User: The target is UBP-type domain-containing protein: MTSDTGIDPTVPPSGTGCVECDAADGWWFHLRRCASCGHVGCCDSSPGQHATGHYRSTGHPVVQSFEPGEEWYWDYATSEVRESGPELAPPGSHPADQPSPGPAGRVPADWASTLHR

The starting nanobody is: EVQLVESGGGVVQPGGSLRLSCAASGFTLRYSDNYWYRQAAGIERELIAAIFPNGYTVYVDSVKGRFTISRDNSENTMYLQMNSLRAEDTGLYYCARRAPGSSDDDEDDDERYSWGQGTLVTVSS

Modelled complex:
Amino acid sequence: MTSDTGIDPTVPPSGTGCVECDAADGWWFHLRRCASCGHVGCCDSSPGQHATGHYRSTGHPVVQSFEPGEEWYWDYATSEVRESGPELAPPGSHPADQPSPGPAGRVPADWASTLHR
Amino acid sequence: EVQLVESGGGVVQPGGSLRLSCAASGFTLRYSDNYWYRQAAGIERELIAAIFPNGYTVYVDSVKGRFTISRDNSENTMYLQMNSLRAEDTGLYYCARRAPGSSDDDEDDDERYSWGQGTLVTVSS
């Protein structure tokens, strides 16, 4: 198990949705949680790609999937998946009944055709 | 090194079925976003199906109900089961994996994705 300066397991996630999408009335497909500061951002398949944007602006290299039932990590600095890692402060995911894509009411009807290119 | 190898293409009559395979190496399919695209002559590649780490799948309307994407995590292989094939389904079928952190290179698909070489599907009567 690789634990390094890019992970602080005591920091809880910022919320249950993408910070930037909520501020801009946007939508997300799947969510990622920064393992350093708890920032929750949307994945690279999402229109905003805010988790990657967070890495680029902060240098925080490690995210964990914030999807229910997923425990894997992505390390932007090394371009490696880690299948496990230290347990991060709860909650470990957005609620299971929260829709993906989300949030409810902001997802366009044709979202699948605009997802990733 | 990431590699994707498609197989299973061929010639089939309308109404027929084919199963495409995409063998992956250099990454774990279960932990990435993976896609099937197709390209007909004179047209840009178009997404047809995706499968995500949690098992969620997405299909474009033109294939919904006829095509099924799946994966076998123990074999690190992705599949596309194609039923009720039509002449319009003819094309070169690619599997693809989105490269993490590639969003700011949005005009260059070769930089955003790792691609296979493609497998040709021909639907003709």
């Amino acid at each position: 198990m690789t634990s390094d300066t890019g992970i602080d397991p005591t920091v809880p996630p910022s919320g249950t949705g993408c910070v930037e999408c909520d501020a801009a009335d946007g939508w997300w497909f799947h969510l990622r949680r920064c393992a350093s500061c708890g920032h929750v951002g949307c994945c690279d398949s999402s229109p905003g790609q805010h988790a990657t944007g967070h890495y680029r602006s902060t240098g925080h290299p490690v995210v964990q999937s914030f999807e229910p039932g997923e425990e894997w990590y992505w390390d932007y600095a090394t371009s490696e998946v880690r299948e496990s890692g230290p347990e991060l402060a709860p909650p470990g995911s957005h609620p299971a009944d929260q829709p993906s894509p989300g949030p409810a009411g902001r997802v366009p009807a044709d979202w699948a055709s605009t997802l990733h290119r | 090194e990431v590699q994707l190898v498609e197989s299973g293409g061929g010639v089939v009559q309308p109404g027929g079925s084919l199963r495409l395979s995409c063998a992956a190496s250099g990454f774990t399919l279960r932990y990435s976003d993976n896609y099937w695209y197709r390209q007909a002559a004179g047209i840009e590649r178009e997404l047809i199906a995706a499968i995500f780490p949690n098992g969620y799948t997405v299909y474009v309307d033109s294939v919904k109900g006829r095509f099924t994407i799946s994966r076998d995590n123990s074999e690190n292989t992705m599949y596309l089961q194609m039923n009720s094939l039509r002449a319009e389904d003819t094309g070169l079928y690619y599997c693809a994996r989105r490269a993490p952190g590639s969003s700011d290179d949005d005009e260059d698909d070769d930089e955003r994705y790792s691609w296979g070489q493609g497998t040709l599907v021909t639907v003709s009567s």

Expert: All structures and binding effects here are computed predictions, untested by experiment.

User: Would P to K at position 53 of the binder likely compromise its hold on the target?

Expert: Yes, the hold is predicted to weaken. P53, in CDR2, rests against the target's W72, while the lysine design has no reliably modelled placement. A compact proline ring may suit that aromatic surface better than a long, charged chain. The starting design remains the baseline.

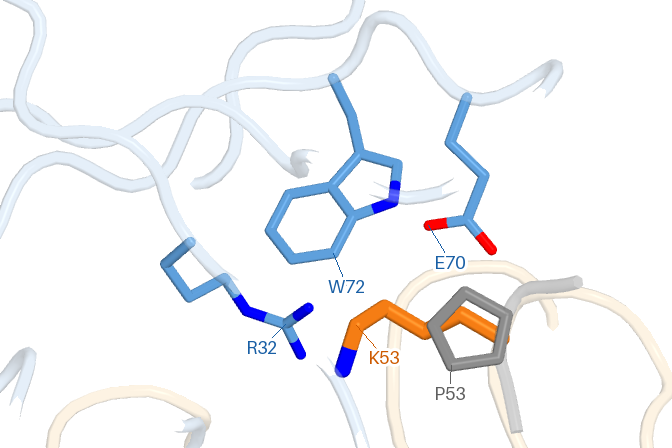
P to K at position 53 near target R32, E70 and W72, with the old side chain gray, the new one orange and target residues blue. The close-ups each come from a single predicted structure, whose polar contacts are dashed; the text counts only contacts that most of the models share.

User: Is P to G at position 100 tolerated without loss of affinity?

Expert: No, predicted affinity drops. This CDR3 proline lies against the target's W74, and with glycine the binder's placement becomes uncertain. Glycine removes the ring and frees the backbone, so both packing and loop shape may suffer.

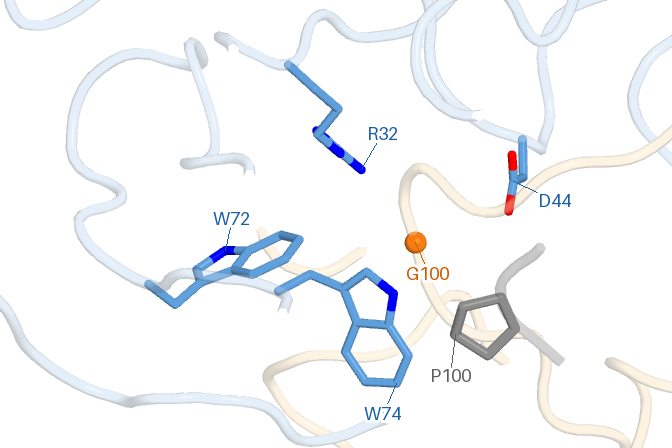
P to G at position 100, overlaid on the baseline's pose, with target R32, D44, W72 and W74.

User: Should I expect Y to W at position 31 to boost binding?

Expert: No, expect a decline. Y31, in CDR1, sits against the target's W72, V81 and E83. The tryptophan design gives no dependable pose from which to read contacts, though its larger ring may fit this patch poorly.

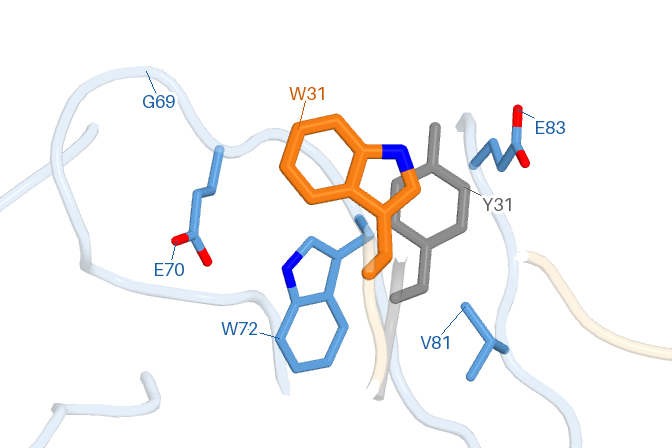
Y to W at position 31, with target G69, E70, W72, V81 and E83.

User: Tell me plainly whether D to K at position 104 helps or harms binding.

Expert: It is predicted to help. In CDR3, D104 only grazes the target's R56, whereas K104 hydrogen-bonds to it through the binder's backbone. Binder A99 also gains packing against target W74, although binder Y113 loses its packing against target R117. Since the new bond uses the backbone, the benefit may come from how this acidic loop settles with one fewer carboxylate. This design becomes the baseline.

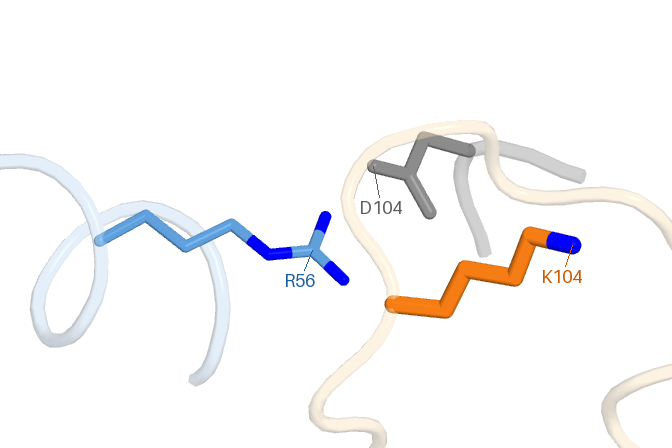
D to K at position 104, with the old binder overlaid on the new pose beside target R56.

User: Predict the outcome of S to F at position 102 on complex formation.

Expert: Complex formation is predicted to be disfavoured. This CDR3 position keeps its backbone hydrogen bond to target D44 and adds one to W74, while the ring meets the target's D44, Q49 and T52. Despite further gains elsewhere, binder D33 loses its hydrogen bond to target S45, and binder L47 and F52 lose packing against target H116 and L115, respectively. Fitting the ring may cost more than it returns, and serine stays.

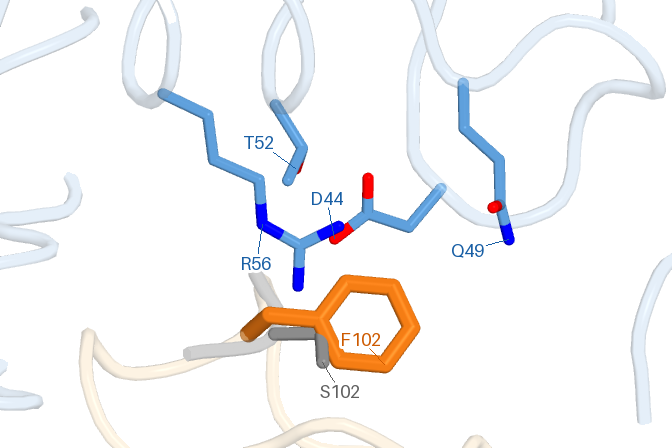
S to F at position 102, with target D44, Q49, T52 and R56.

User: How would Y to R at position 113 change engagement with the target?

Expert: It strengthens predicted engagement. In the baseline, Y113 of CDR3 only brushes the target's L115 and R117. Arginine packs against R117, as binder Y35 and L47 now do, and binder R98 gains a hydrogen bond to the backbone of target H116. Binder L47 gives up target H116, and binder F52 gives up target L115, but the net effect seems to be a better fit around the end of the target chain. The mutation joins K104 in the baseline.

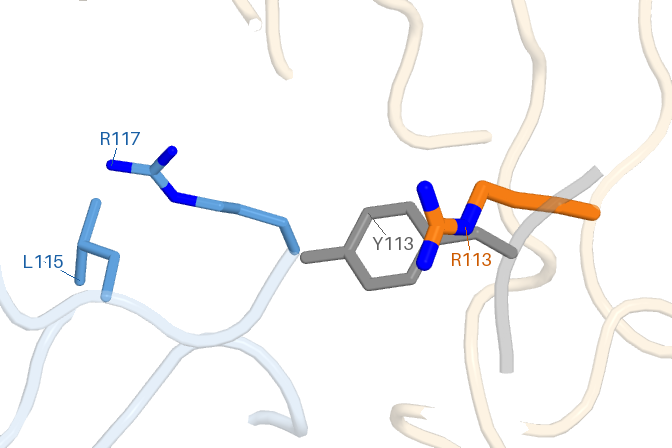
Y to R at position 113, with target L115 and R117.

User: Would V to Y at position 58 likely compromise the binder's hold?

Expert: Unlikely; the predicted hold stays about the same. V58, in CDR2, makes marginal contact with the target's W111, A112 and L115, and tyrosine settles against the target's A112 and S113. That extra packing appears to add little, so the baseline keeps valine.

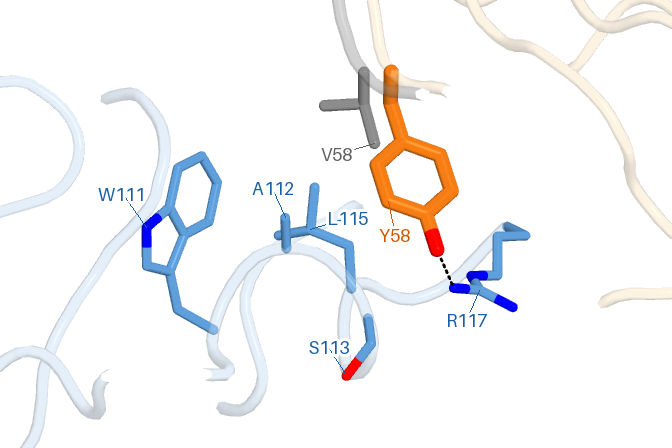
V to Y at position 58, with target W111, A112, S113, L115 and R117.

User: Is F to M at position 52 tolerated without loss of affinity?

Expert: No, predicted affinity falls sharply. The CDR2 phenylalanine lies against target F29, whereas methionine contacts target H30 and S100, and the binder shifts. Binder D33 trades its hydrogen bond to target S45 for contacts with H30 and R32. Binder Y35 picks up S45, but both it and binder L47 lose their packing against target R117. The flat aromatic ring probably helps set the whole binder's orientation, and it stays.

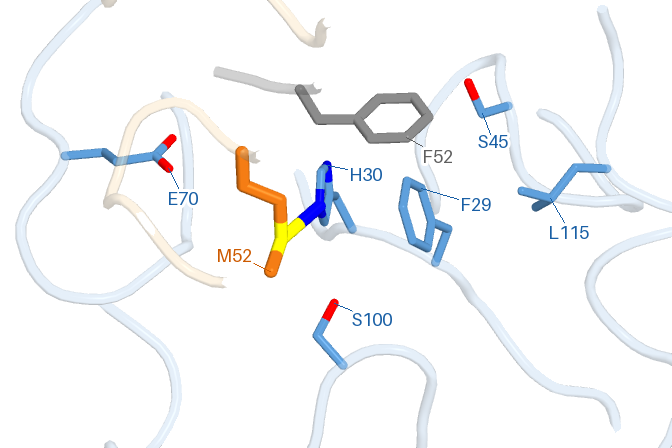
F to M at position 52, with target F29, H30, S45, E70, S100 and L115.

User: Should I expect P to M at position 53 to boost binding?

Expert: No, expect weaker binding. Methionine still meets target W72, and binder P100 gains contact with target V81, but binder N54 loses its backbone hydrogen bond to target E70. With lysine and methionine both faring worse, proline may matter for shaping CDR2 as well as for packing.

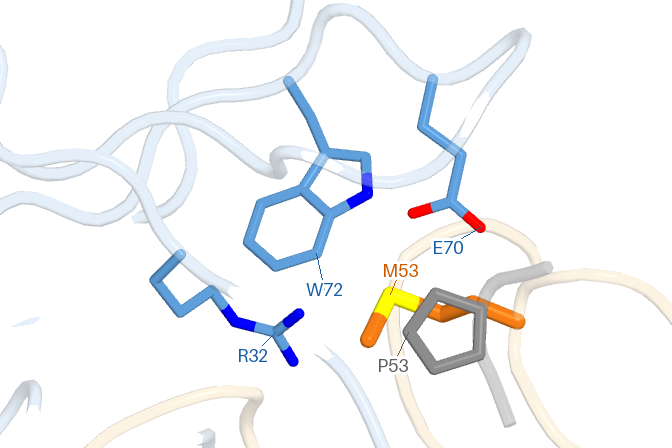
P to M at position 53, with target R32, E70 and W72.

User: Tell me plainly whether Y to R at position 31 helps or harms binding.

Expert: It harms predicted binding by a large margin. Arginine retains tyrosine's contacts with target W72, V81 and E83 and adds a salt bridge to E83, while binder R112 loses its salt bridge to target D44. These changes do not readily explain so large a drop. Taken with the tryptophan design, the result suggests that this patch prefers tyrosine's size and shape.

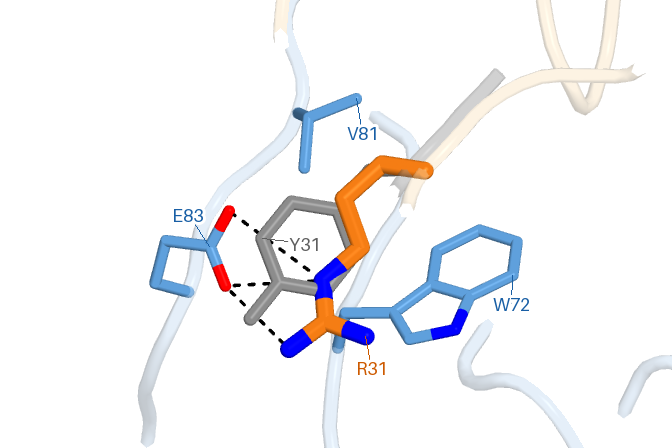
Y to R at position 31, with target W72, V81 and E83.

User: Predict how N to S at position 54 affects complex formation.

Expert: Complex formation is predicted to be favoured. Both residues hydrogen-bond to target H30 and, through their backbone, to target E70, but serine drops asparagine's packing against E70. No added contact explains the gain, though a smaller polar side chain may let CDR2 make the same bonds with less crowding. S54 is carried forward with K104 and R113.

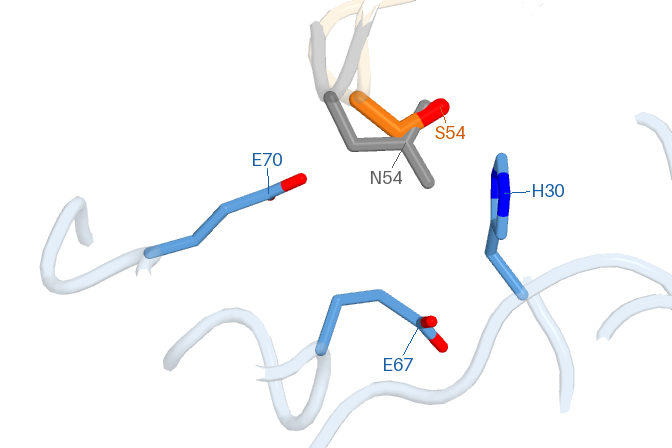
N to S at position 54, with target H30, E67 and E70.

User: How would G to V at position 101 change engagement?

Expert: It weakens modelled engagement. This CDR3 glycine only skims the target's D44, T52, W74 and Y76. Valine makes backbone hydrogen bonds to D44 and W74 and nestles against T52 and Y76. However, binder R98 loses its bond to the backbone of target R117, and binder A99 and P100 lose packing against target W74 and W72, respectively. Glycine, which stays, may leave its neighbours room to seat themselves.

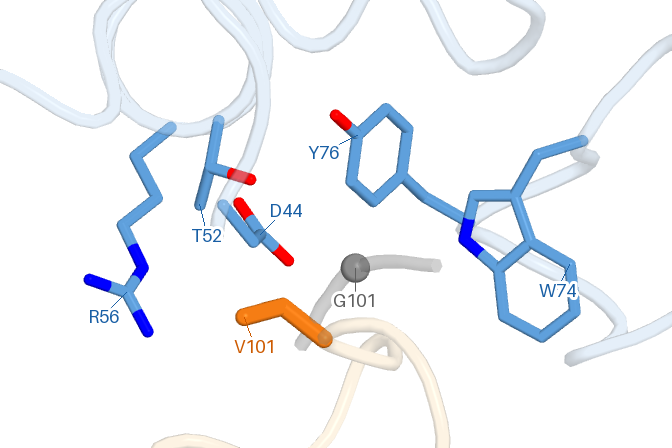
G to V at position 101, with target D44, T52, R56, W74 and Y76.

User: Would R to D at position 112 likely loosen the binder's hold?

Expert: Unlikely; the hold is expected to stay much the same. R112, in CDR3, packs and forms a salt bridge with target D44, while aspartate finds no lasting partner. Binder G101 gains a backbone hydrogen bond to target W74, so the bridge may be either minor or compensated for. The baseline keeps arginine.

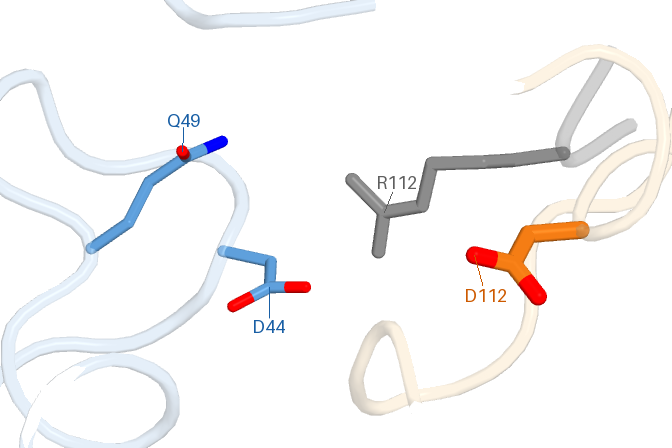
R to D at position 112, with target D44 and Q49.

User: Is D to F at position 105 tolerated without loss of affinity?

Expert: Yes, with predicted affinity essentially unchanged. The CDR3 aspartate forms a salt bridge with target R56, and phenylalanine leans against the same residue. Arginine can pair with either a carboxylate or an aromatic face, so one contact may substitute for the other. The mutation is not carried forward.

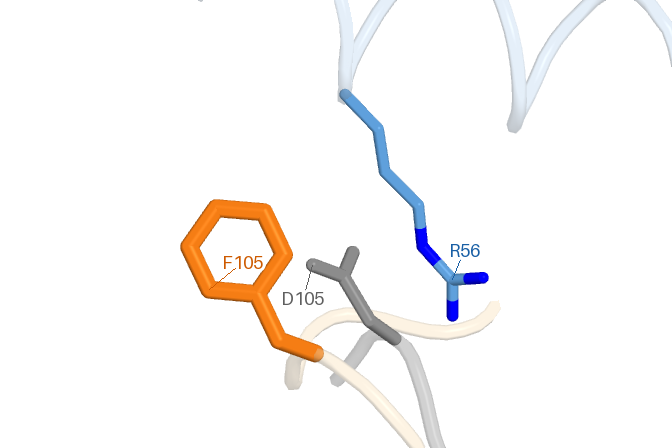
D to F at position 105, with target R56.

User: Should I expect K to D at position 104 to boost binding?

Expert: No, expect a decline. Restoring aspartate replaces the backbone hydrogen bond to target R56 with a hydrogen bond to target H116. Binder A99 and P100 lose packing against target W74 and W72, and the salt bridge from binder R112 to target D44 disappears. This again suggests that position 104 influences how CDR3 lies, and lysine stays.

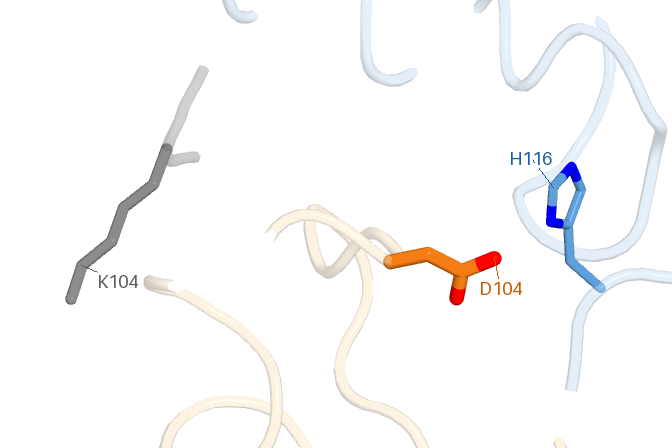
K to D at position 104, with the old binder overlaid on the new pose beside target H116.

User: Tell me plainly whether R to Y at position 97 helps or harms binding.

Expert: Neither, really, according to the prediction. R97, at the base of CDR3, has only a glancing contact with target W74, and tyrosine makes no consistent contact. Neither seems to contribute much to the interface, and the baseline is unchanged.

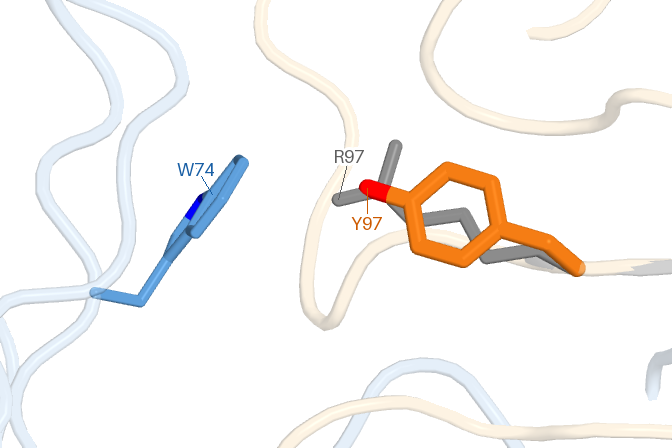
R to Y at position 97, with target W74.

User: Which design comes out best overall?

Expert: The best combines N to S at position 54, D to K at position 104 and Y to R at position 113, and is predicted to bind far better than the start. Its sequence is: EVQLVESGGGVVQPGGSLRLSCAASGFTLRYSDNYWYRQAAGIERELIAAIFPSGYTVYVDSVKGRFTISRDNSENTMYLQMNSLRAEDTGLYYCARRAPGSSKDDEDDDERRSWGQGTLVTVSS

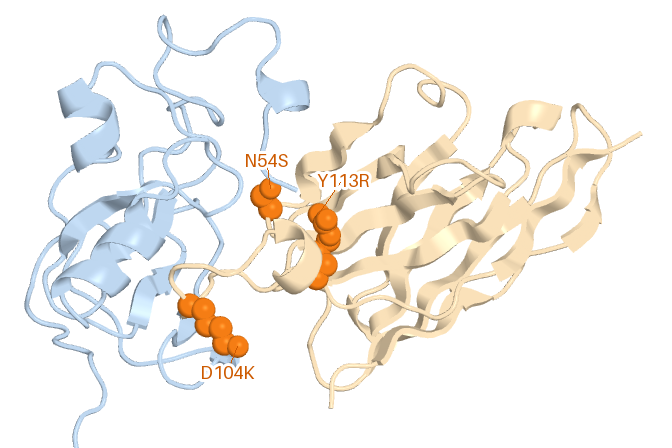
The whole final complex, with the target pale blue, the binder pale orange and the side chains that differ from the start as orange spheres.

User: What does this target want from a binder?

Expert: The predictions favour well-fitted rings against the target's aromatic residues. In the confidently modelled final interface, binder Y31 covers target W72, V81 and E83, and binder F52 meets target F29 and H30. Binder P53 and P100 both rest on target W72, with P100 also reaching target W74. Binder Y56 contacts target F29 and W111, though no mutation tests it.

Around that core, they favour a small polar serine at binder position 54, lysine over aspartate at 104, and arginine at 113, which joins binder Y35, L47 and R98 around target R117. Binder D33 and R98, also untested, hydrogen-bond to target S45. Binder positions 58, 97, 105 and 112 each tolerate the one alternative tried.

The predictions disfavour replacing the binder's Y31, F52 or either interface proline, and adding bulk at 101 or 102. A new salt bridge or extra local packing can accompany weaker predicted binding, so weigh each gain against what the rest of the interface loses.